# Side-chain swaps in a minibinder against a pathogenicity locus protein

The target is the pathogenicity locus protein from Pseudomonadota.

Target sequence: MDGNNRFGPTERALLLGVKGVGPTVIGRLEQLGYHTLAGLAEADTTHIVQLVASMLGSTCWQNSPQARSAIDGAIELARARLATDATKGVNG

Starting binder sequence: SLSKEERELKQLEPVIARHASSTDPDMQRMLIIALTDFLMKIFHKADDPAVVRRFVTDNRDAAIARGKTELAEALGRILEKMAAQ

Folding the sequences together gives this model.
């Protein structure tokens, strides 16, 4: 059960389609332990940005509009994907 | 329903798990820095600081039970920092 600390291929492909989200952003998420869209959907942009900044020892990430926008887009994707899956047959 | 502190603390569980699963010392060190910084920020702003201490204590005890010595020691040092406040 160890060793799976990466997004699956489908999830990774979806994330790569988000503006500003490339291998570096995905790697930061995986480094922090966010390796599924379900897990990412539960997080907040500010939370993740602060954790990455602390992990890197730099406030540059925390103050970067590009980094915040990329993380926000990734979380929005995750939430939208789960909402789509959850609303199959139930239009709430 | 969870308090504000409890919600923020729950979101750290993936970070703790990532440390526990890592064998890379540099990764472990970076994760401890992130955990320490964020936990101290939550502790400083907490309406009930005991909730934060209990979260850290429970995770330290779990790390001990799993033989995750580096994680347990890091969480113990965070508890010491909280006690010094």
């Amino acid at each position: 059960m160890d060793g799976n600390n990466r997004f699956g291929p489908t999830e990774r492909a979806l994330l790569l389609g988000v503006k500003g989200v490339g291998p570096t952003v995905i790697g930061r998420l995986e480094q922090l332990g966010y390796h599924t869209l379900a897990g990412l959907a539960e997080a907040d942009t500010t939370h993740i940005v602060q954790l990455v900044a602390s992990m890197l020892g730099s406030t540059c990430w925390q103050n970067s509009p590009q980094a915040r926008s990329a993380i926000d887009g990734a979380i929005e994707l995750a939430r939208a994907r789960l909402a789509t899956d959850a609303t199959k047959g139930v239009n709430g | 329903s969870l308090s504000k502190e409890e919600r923020e603390l729950k979101q750290l569980e993936p970070v703790i798990a990532r440390h526990a699963s890592s064998t890379d010392p540099d990764m472990q060190r970076m994760l401890i820095i992130a955990l320490t910084d964020f936990l101290m920020k939550i502790f400083h702003k907490a309406d009930d600081p005991a909730v934060v201490r209990r979260f850290v204590t429970d995770n330290r005890d779990a790390a001990i039970a799993r033989g995750k010595t580096e994680l347990a020691e890091a969480l113990g040092r965070i508890l010491e920092k909280m006690a010094a406040q």

All structures and binding effects here are model predictions, so experiments might show something different.

## R18->D and D37->Y

Binder R18, in helix 1, rests against target N5, Q31, L32 and G33 and hydrogen-bonds to the backbone of E30. Binder D37, in helix 2, touches and hydrogen-bonds to target S54. What happens when R18->D and D37->Y are combined?

The mutant is predicted to bind worse than the starting design, which remains the baseline. No reliable bound structure emerges. Either swap could cost a hydrogen bond, and their effects cannot be separated.

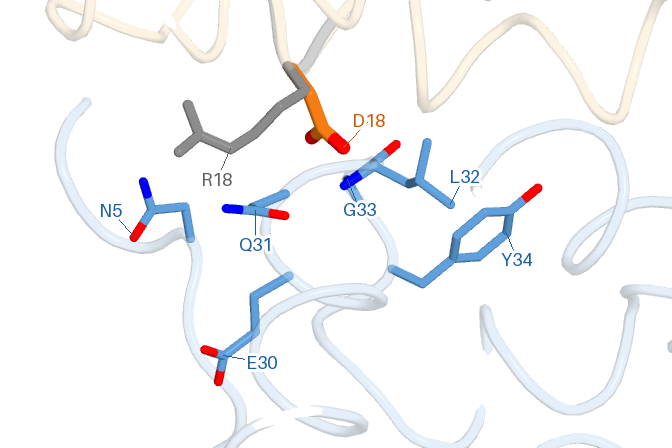
R18->D, overlaid on the earlier design's pose near target E30, Q31 and L32, with the old side chain gray, the new one orange and target residues blue. In every panel, a dashed line is a polar contact in that particular model; the description keeps to bonds found in a majority of the models.

## D37->A

What does D37->A do, removing the binder carboxylate that bonds to target S54?

It is predicted to diminish binding and is dropped. The model cannot place this mutant with confidence, but a plausible cause is that a methyl group cannot accept serine's hydrogen bond.

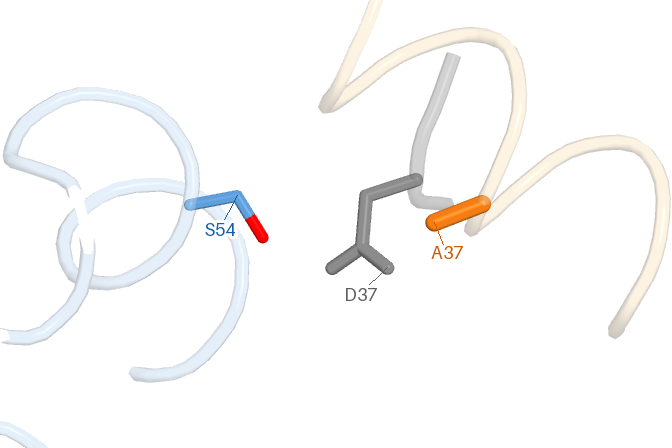
D37->A beside target S54.

## P14->E

Binder P14, in helix 1, lies against G33 and Y34 in a target loop. How does P14->E fare?

The swap is expected to reduce affinity, so proline stays. The new contacts are uncertain, though a flexible, charged side chain may suit this glycine and tyrosine surface less than a compact nonpolar ring does.

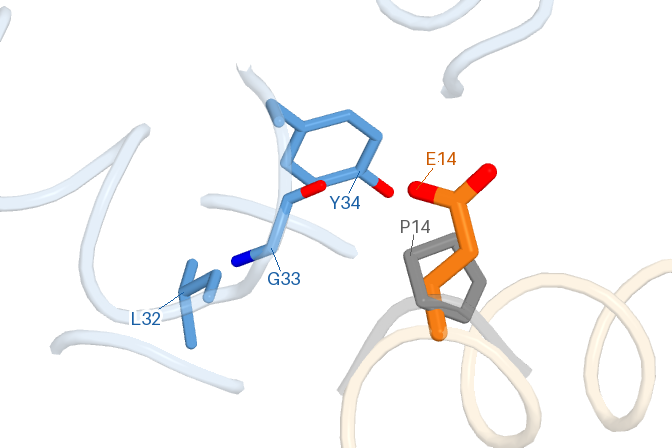
P14->E near target L32, G33 and Y34.

## V15->W and A34->L

Binder V15, in helix 1, shares a backbone-to-backbone hydrogen bond with target L32, while binder A34, in helix 2, touches target M55. What follows from enlarging both with V15->W and A34->L?

The pair is predicted to be deleterious and is set aside. No dependable pose results. Crowding is possible, but neither swap can be singled out.

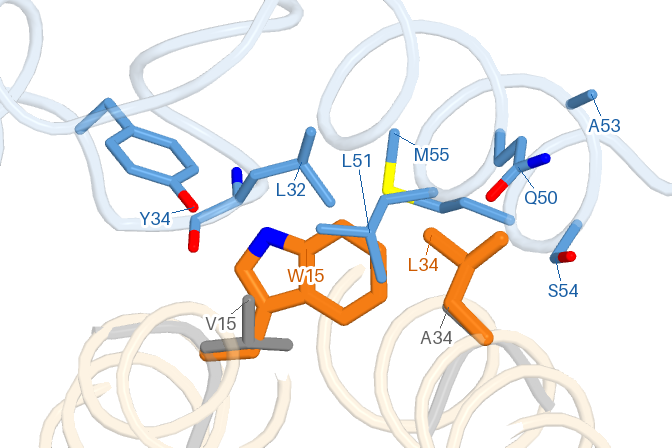
V15->W and A34->L, overlaid on the earlier design's pose near target L32, Y34, L51 and M55.

## D37->N

Binder D37 bonds to target S54 through a charged group. What if D37->N keeps the shape but removes the charge?

This mutant is predicted to bind worse, leaving the baseline unchanged, and its placement is uncertain. An amide generally accepts hydrogen bonds less strongly than a carboxylate, so this result and the alanine one suggest that the carboxylate itself matters.

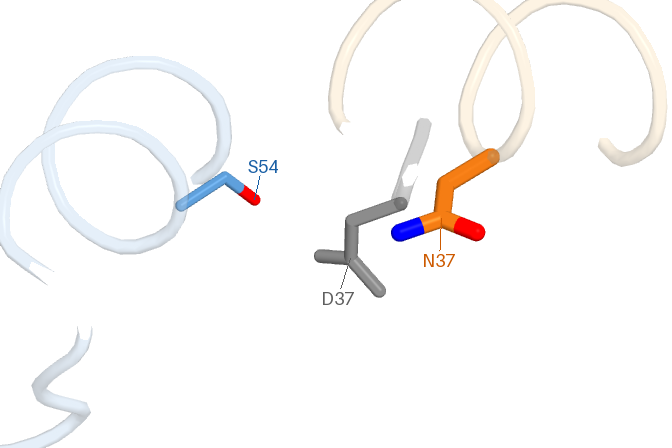
D37->N beside target S54.

## F38->V

Binder F38, in helix 2, presses against H47, Q50 and L51 on a target helix. What is the effect of F38->V?

It is predicted to boost binding greatly, and the mutant becomes the baseline. V38 still touches target Q50 and L51 but leaves H47. Binder Q11 gains a hydrogen bond to target D44, and binder A34 reaches target L51. Binder V15 meets target Y34 while losing its backbone bond to target L32. The smaller side chain probably lets both binder helices settle more comfortably.

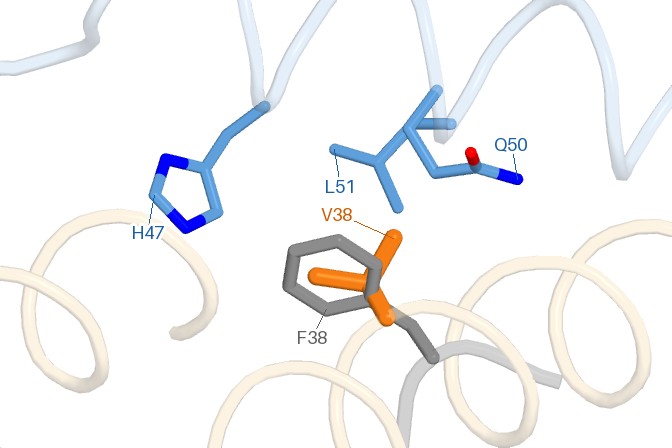
F38->V facing target H47, Q50 and L51.

## Q11->H

Binder Q11, in helix 1, touches target A43 and H47 and hydrogen-bonds to H47 and to the side chain and backbone of D44. Its own backbone bonds to target Y34. How does Q11->H compare?

The mutant is predicted to bind far worse and is not kept. H11 retains the bonds to target Y34 and H47 and touches E42, A43 and D44, but no longer hydrogen-bonds to D44, a likely cause. Binder V38 also gains contact with target H47, while binder A34 loses target M55.

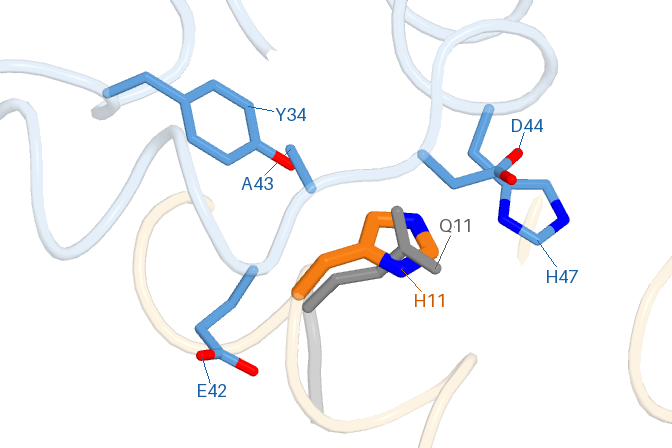
Q11->H among target Y34, E42, A43, D44 and H47.

## P14->M and S21->F

In binder helix 1, P14 now rests on target Y34, and S21 only grazes target M1. What do P14->M and S21->F do together?

They are expected to reduce affinity sharply, and neither is carried forward. With no trustworthy pose, contacts cannot explain the result. Losing proline may matter, as with P14->E, but the added phenylalanine could also be responsible.

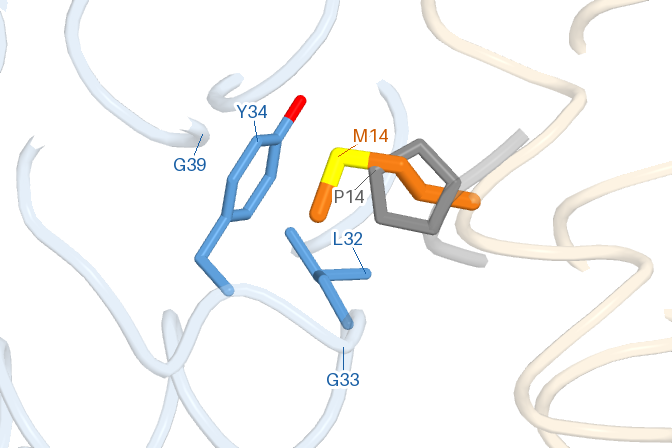
P14->M near target L32, G33 and Y34.

## Q11->L and K41->N

Binder Q11 hydrogen-bonds to target Y34, D44 and H47, and binder K41, in helix 2, leans on target Q50. What comes of Q11->L with K41->N?

The combination is predicted to be strongly deleterious, so the baseline holds. The bound arrangement is unresolved. Leucine's side chain cannot form hydrogen bonds, which may contribute, although shortening residue 41 could too.

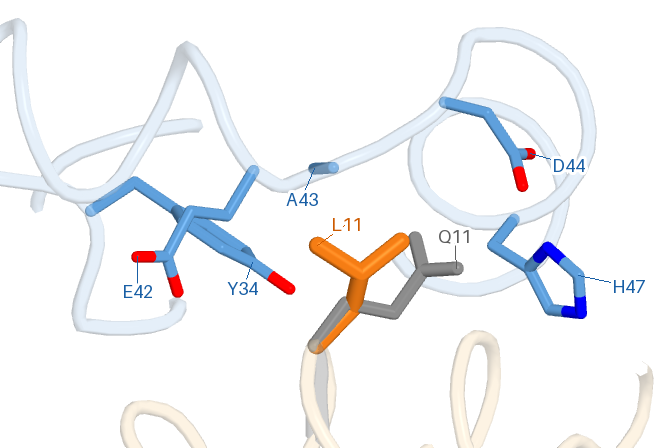
Q11->L, overlaid on the earlier design's pose near target Y34, D44 and H47.

## I33->R

Binder I33, in helix 2, touches target S54. How does I33->R, which brings a long, charged side chain, affect binding?

It is expected to enhance affinity and joins the baseline. R33 keeps the contact with target S54 and adds a hydrogen bond to the backbone of M55, while binder I42 loses contact with target H47. Arginine probably helps by reaching an exposed carbonyl near the end of the target helix.

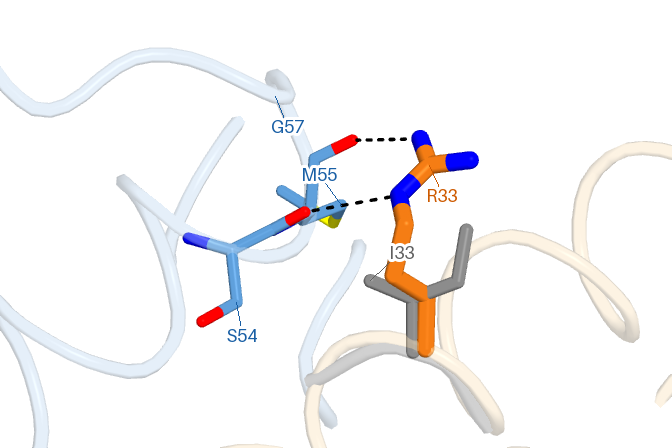
I33->R near target S54, M55 and G57.

## Q11->H

In this baseline, binder Q11 touches target A43, D44 and H47 and still hydrogen-bonds to Y34 and D44. What does Q11->H do in this setting?

Again it is predicted to diminish binding greatly, and glutamine stays. H11 keeps its backbone bond to target Y34 and touches E42, A43 and H47. The bonds to target D44 disappear, as does the one from binder R33 to target M55, and both losses may contribute.

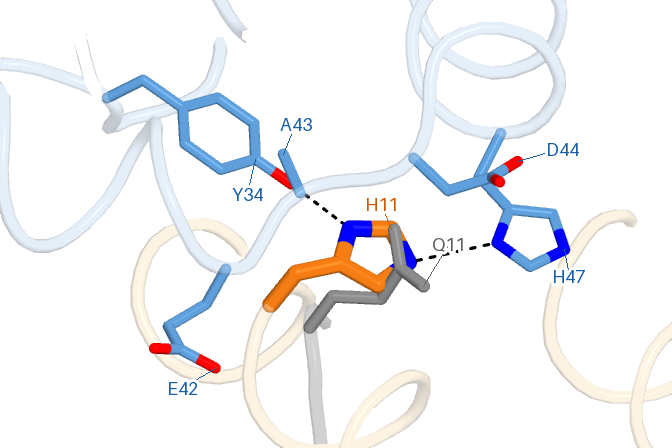
Q11->H near target Y34, E42, A43, D44 and H47.

## Q11->R

What if Q11->R puts a positive charge where the binder's glutamine bonds to target Y34 and the acidic D44?

The mutant is predicted to bind far worse and is discarded. R11 lies against target D44 and H47 without glutamine's hydrogen bonds, while binder R18 gains contact with target Q31. Hydrogen-bond geometry seems to count for more here than opposite charge.

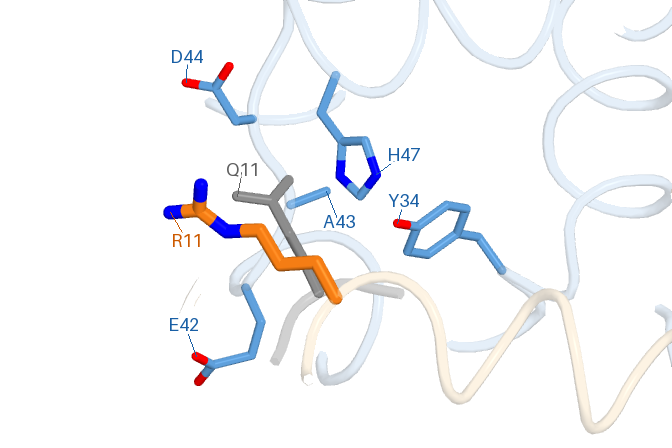
Q11->R near target Y34, D44 and H47.

## K10->E

Binder K10, in helix 1, makes only glancing contact with target E42. Does reversing its charge with K10->E matter?

The swap is expected to reduce affinity substantially, so lysine is retained. E10 has no persistent target contact, and binder P14 gains one with target G33. These contacts hardly explain so large an effect, though repulsion from target E42 might.

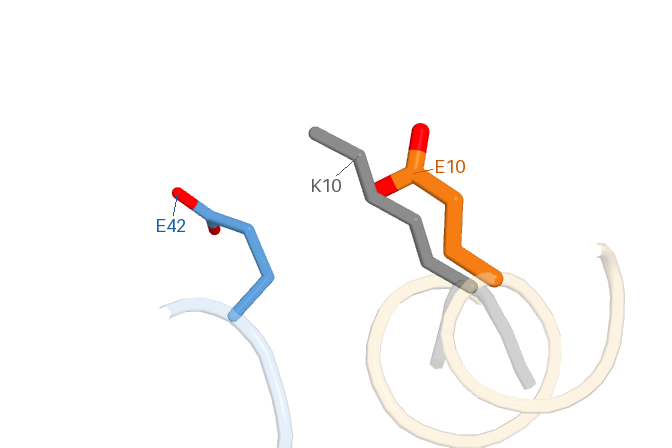
K10->E beside target E42.

## V38->W

Binder V38 sits against target Q50 and L51. How does the site respond to V38->W?

The swap is predicted to be highly deleterious and is not adopted. W38 touches the same residues, and binder P14 gains target G33, but binder V15 and A34 lose target Y34 and L51, respectively. Like phenylalanine, the bulky ring may keep the helices from seating well.

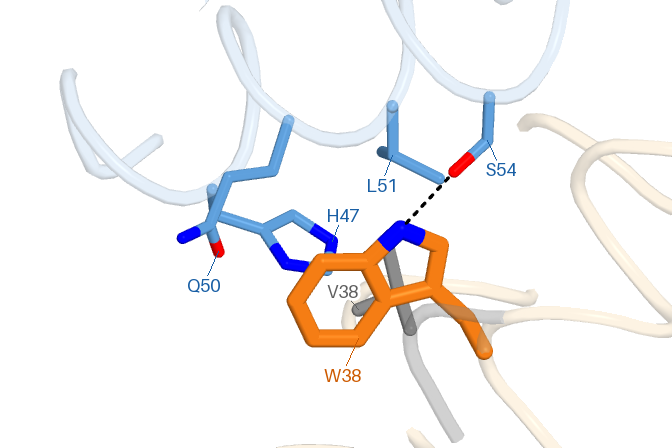
V38->W facing target H47, Q50, L51 and S54.

## V38->A

What about V38->A, which shrinks the binder side chain facing target Q50 and L51?

It is predicted to be roughly neutral, and the baseline keeps valine. A38 just brushes target L51, and binder A34 loses its contact with that leucine. Avoiding bulk at position 38 therefore appears more important than making these contacts.

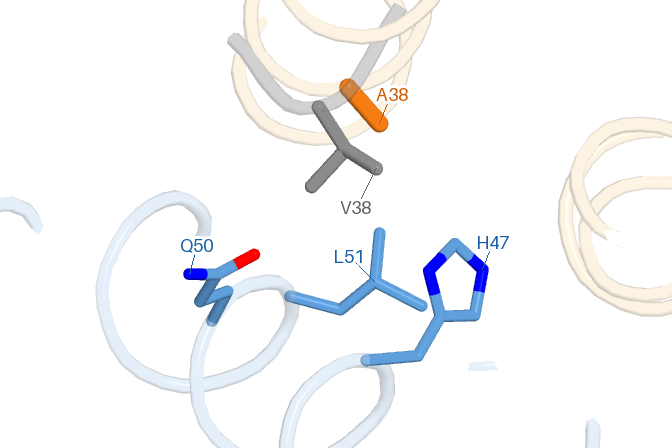
V38->A facing target H47, Q50 and L51.

## Q11->H and L39->S

Binder Q11 bonds to target Y34 and D44 and touches A43 and H47, whereas binder L39, in helix 2, has no lasting target contact. What happens when Q11->H comes with L39->S?

The pair is predicted to be beneficial, and both swaps enter the baseline. H11 touches target A43 and H47 and hydrogen-bonds to the backbone of D44, while S39 makes no stable target contact. Binder P14 gains target G33, and binder V15 leaves target Y34 to touch L32 and restore their backbone bond. Binder L12 and R18 lose target L51 and L32, respectively.

Q11->H alone is predicted to bind far worse on the same baseline, so L39->S makes the difference when histidine is present. It may shift the binder's helices so that H11 can bond to target D44, but its effect alone is untested.

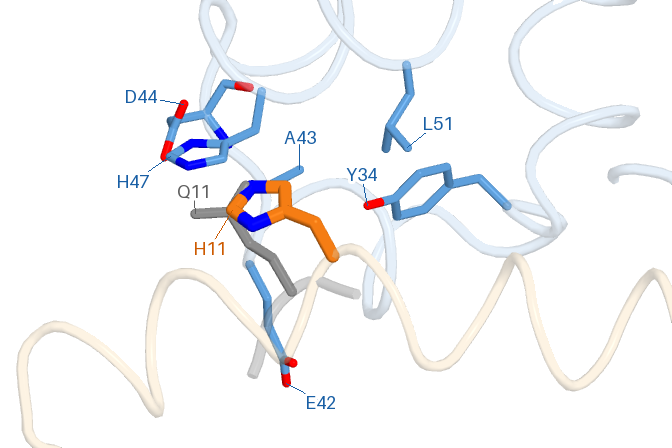
Q11->H near target Y34, A43, D44, H47 and L51.

## The resulting design

The best design overall carries Q11->H, I33->R, F38->V and L39->S. It is predicted to bind far better than the start, with a confidently modelled interface.

Final binder sequence: SLSKEERELKHLEPVIARHASSTDPDMQRMLIRALTDVSMKIFHKADDPAVVRRFVTDNRDAAIARGKTELAEALGRILEKMAAQ

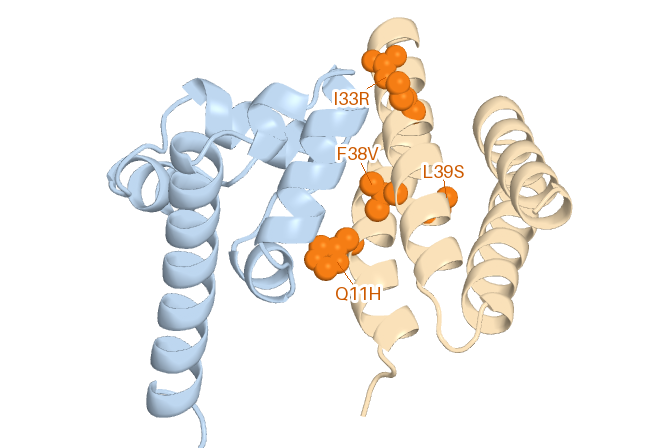
The whole final complex, with the target pale blue, the binder pale orange and side chains that differ from the start as orange spheres.

## What this target wants from a binder

Along binder helix 1, the predictions favor a residue at 11 that hydrogen-bonds to the backbone of target D44: glutamine, or histidine accompanied by binder S39. They also favor proline at 14 against target G33 and Y34, and lysine over glutamate at 10. The best design keeps V15 against target L32 and R18 bonded to the backbone of target E30, although neither is tested alone.

Along helix 2, they favor arginine at 33 reaching the backbone of target S54 and M55, aspartate at 37 bonding to target S54, and a small nonpolar residue at 38 facing target L51. Binder A34 completes this surface against target L51 and M55.

The predictions argue against large aromatics at 38, enlarging 15 and 34 together, replacing binder P14 or D37, and placing arginine at 11 or histidine there without its partner swap.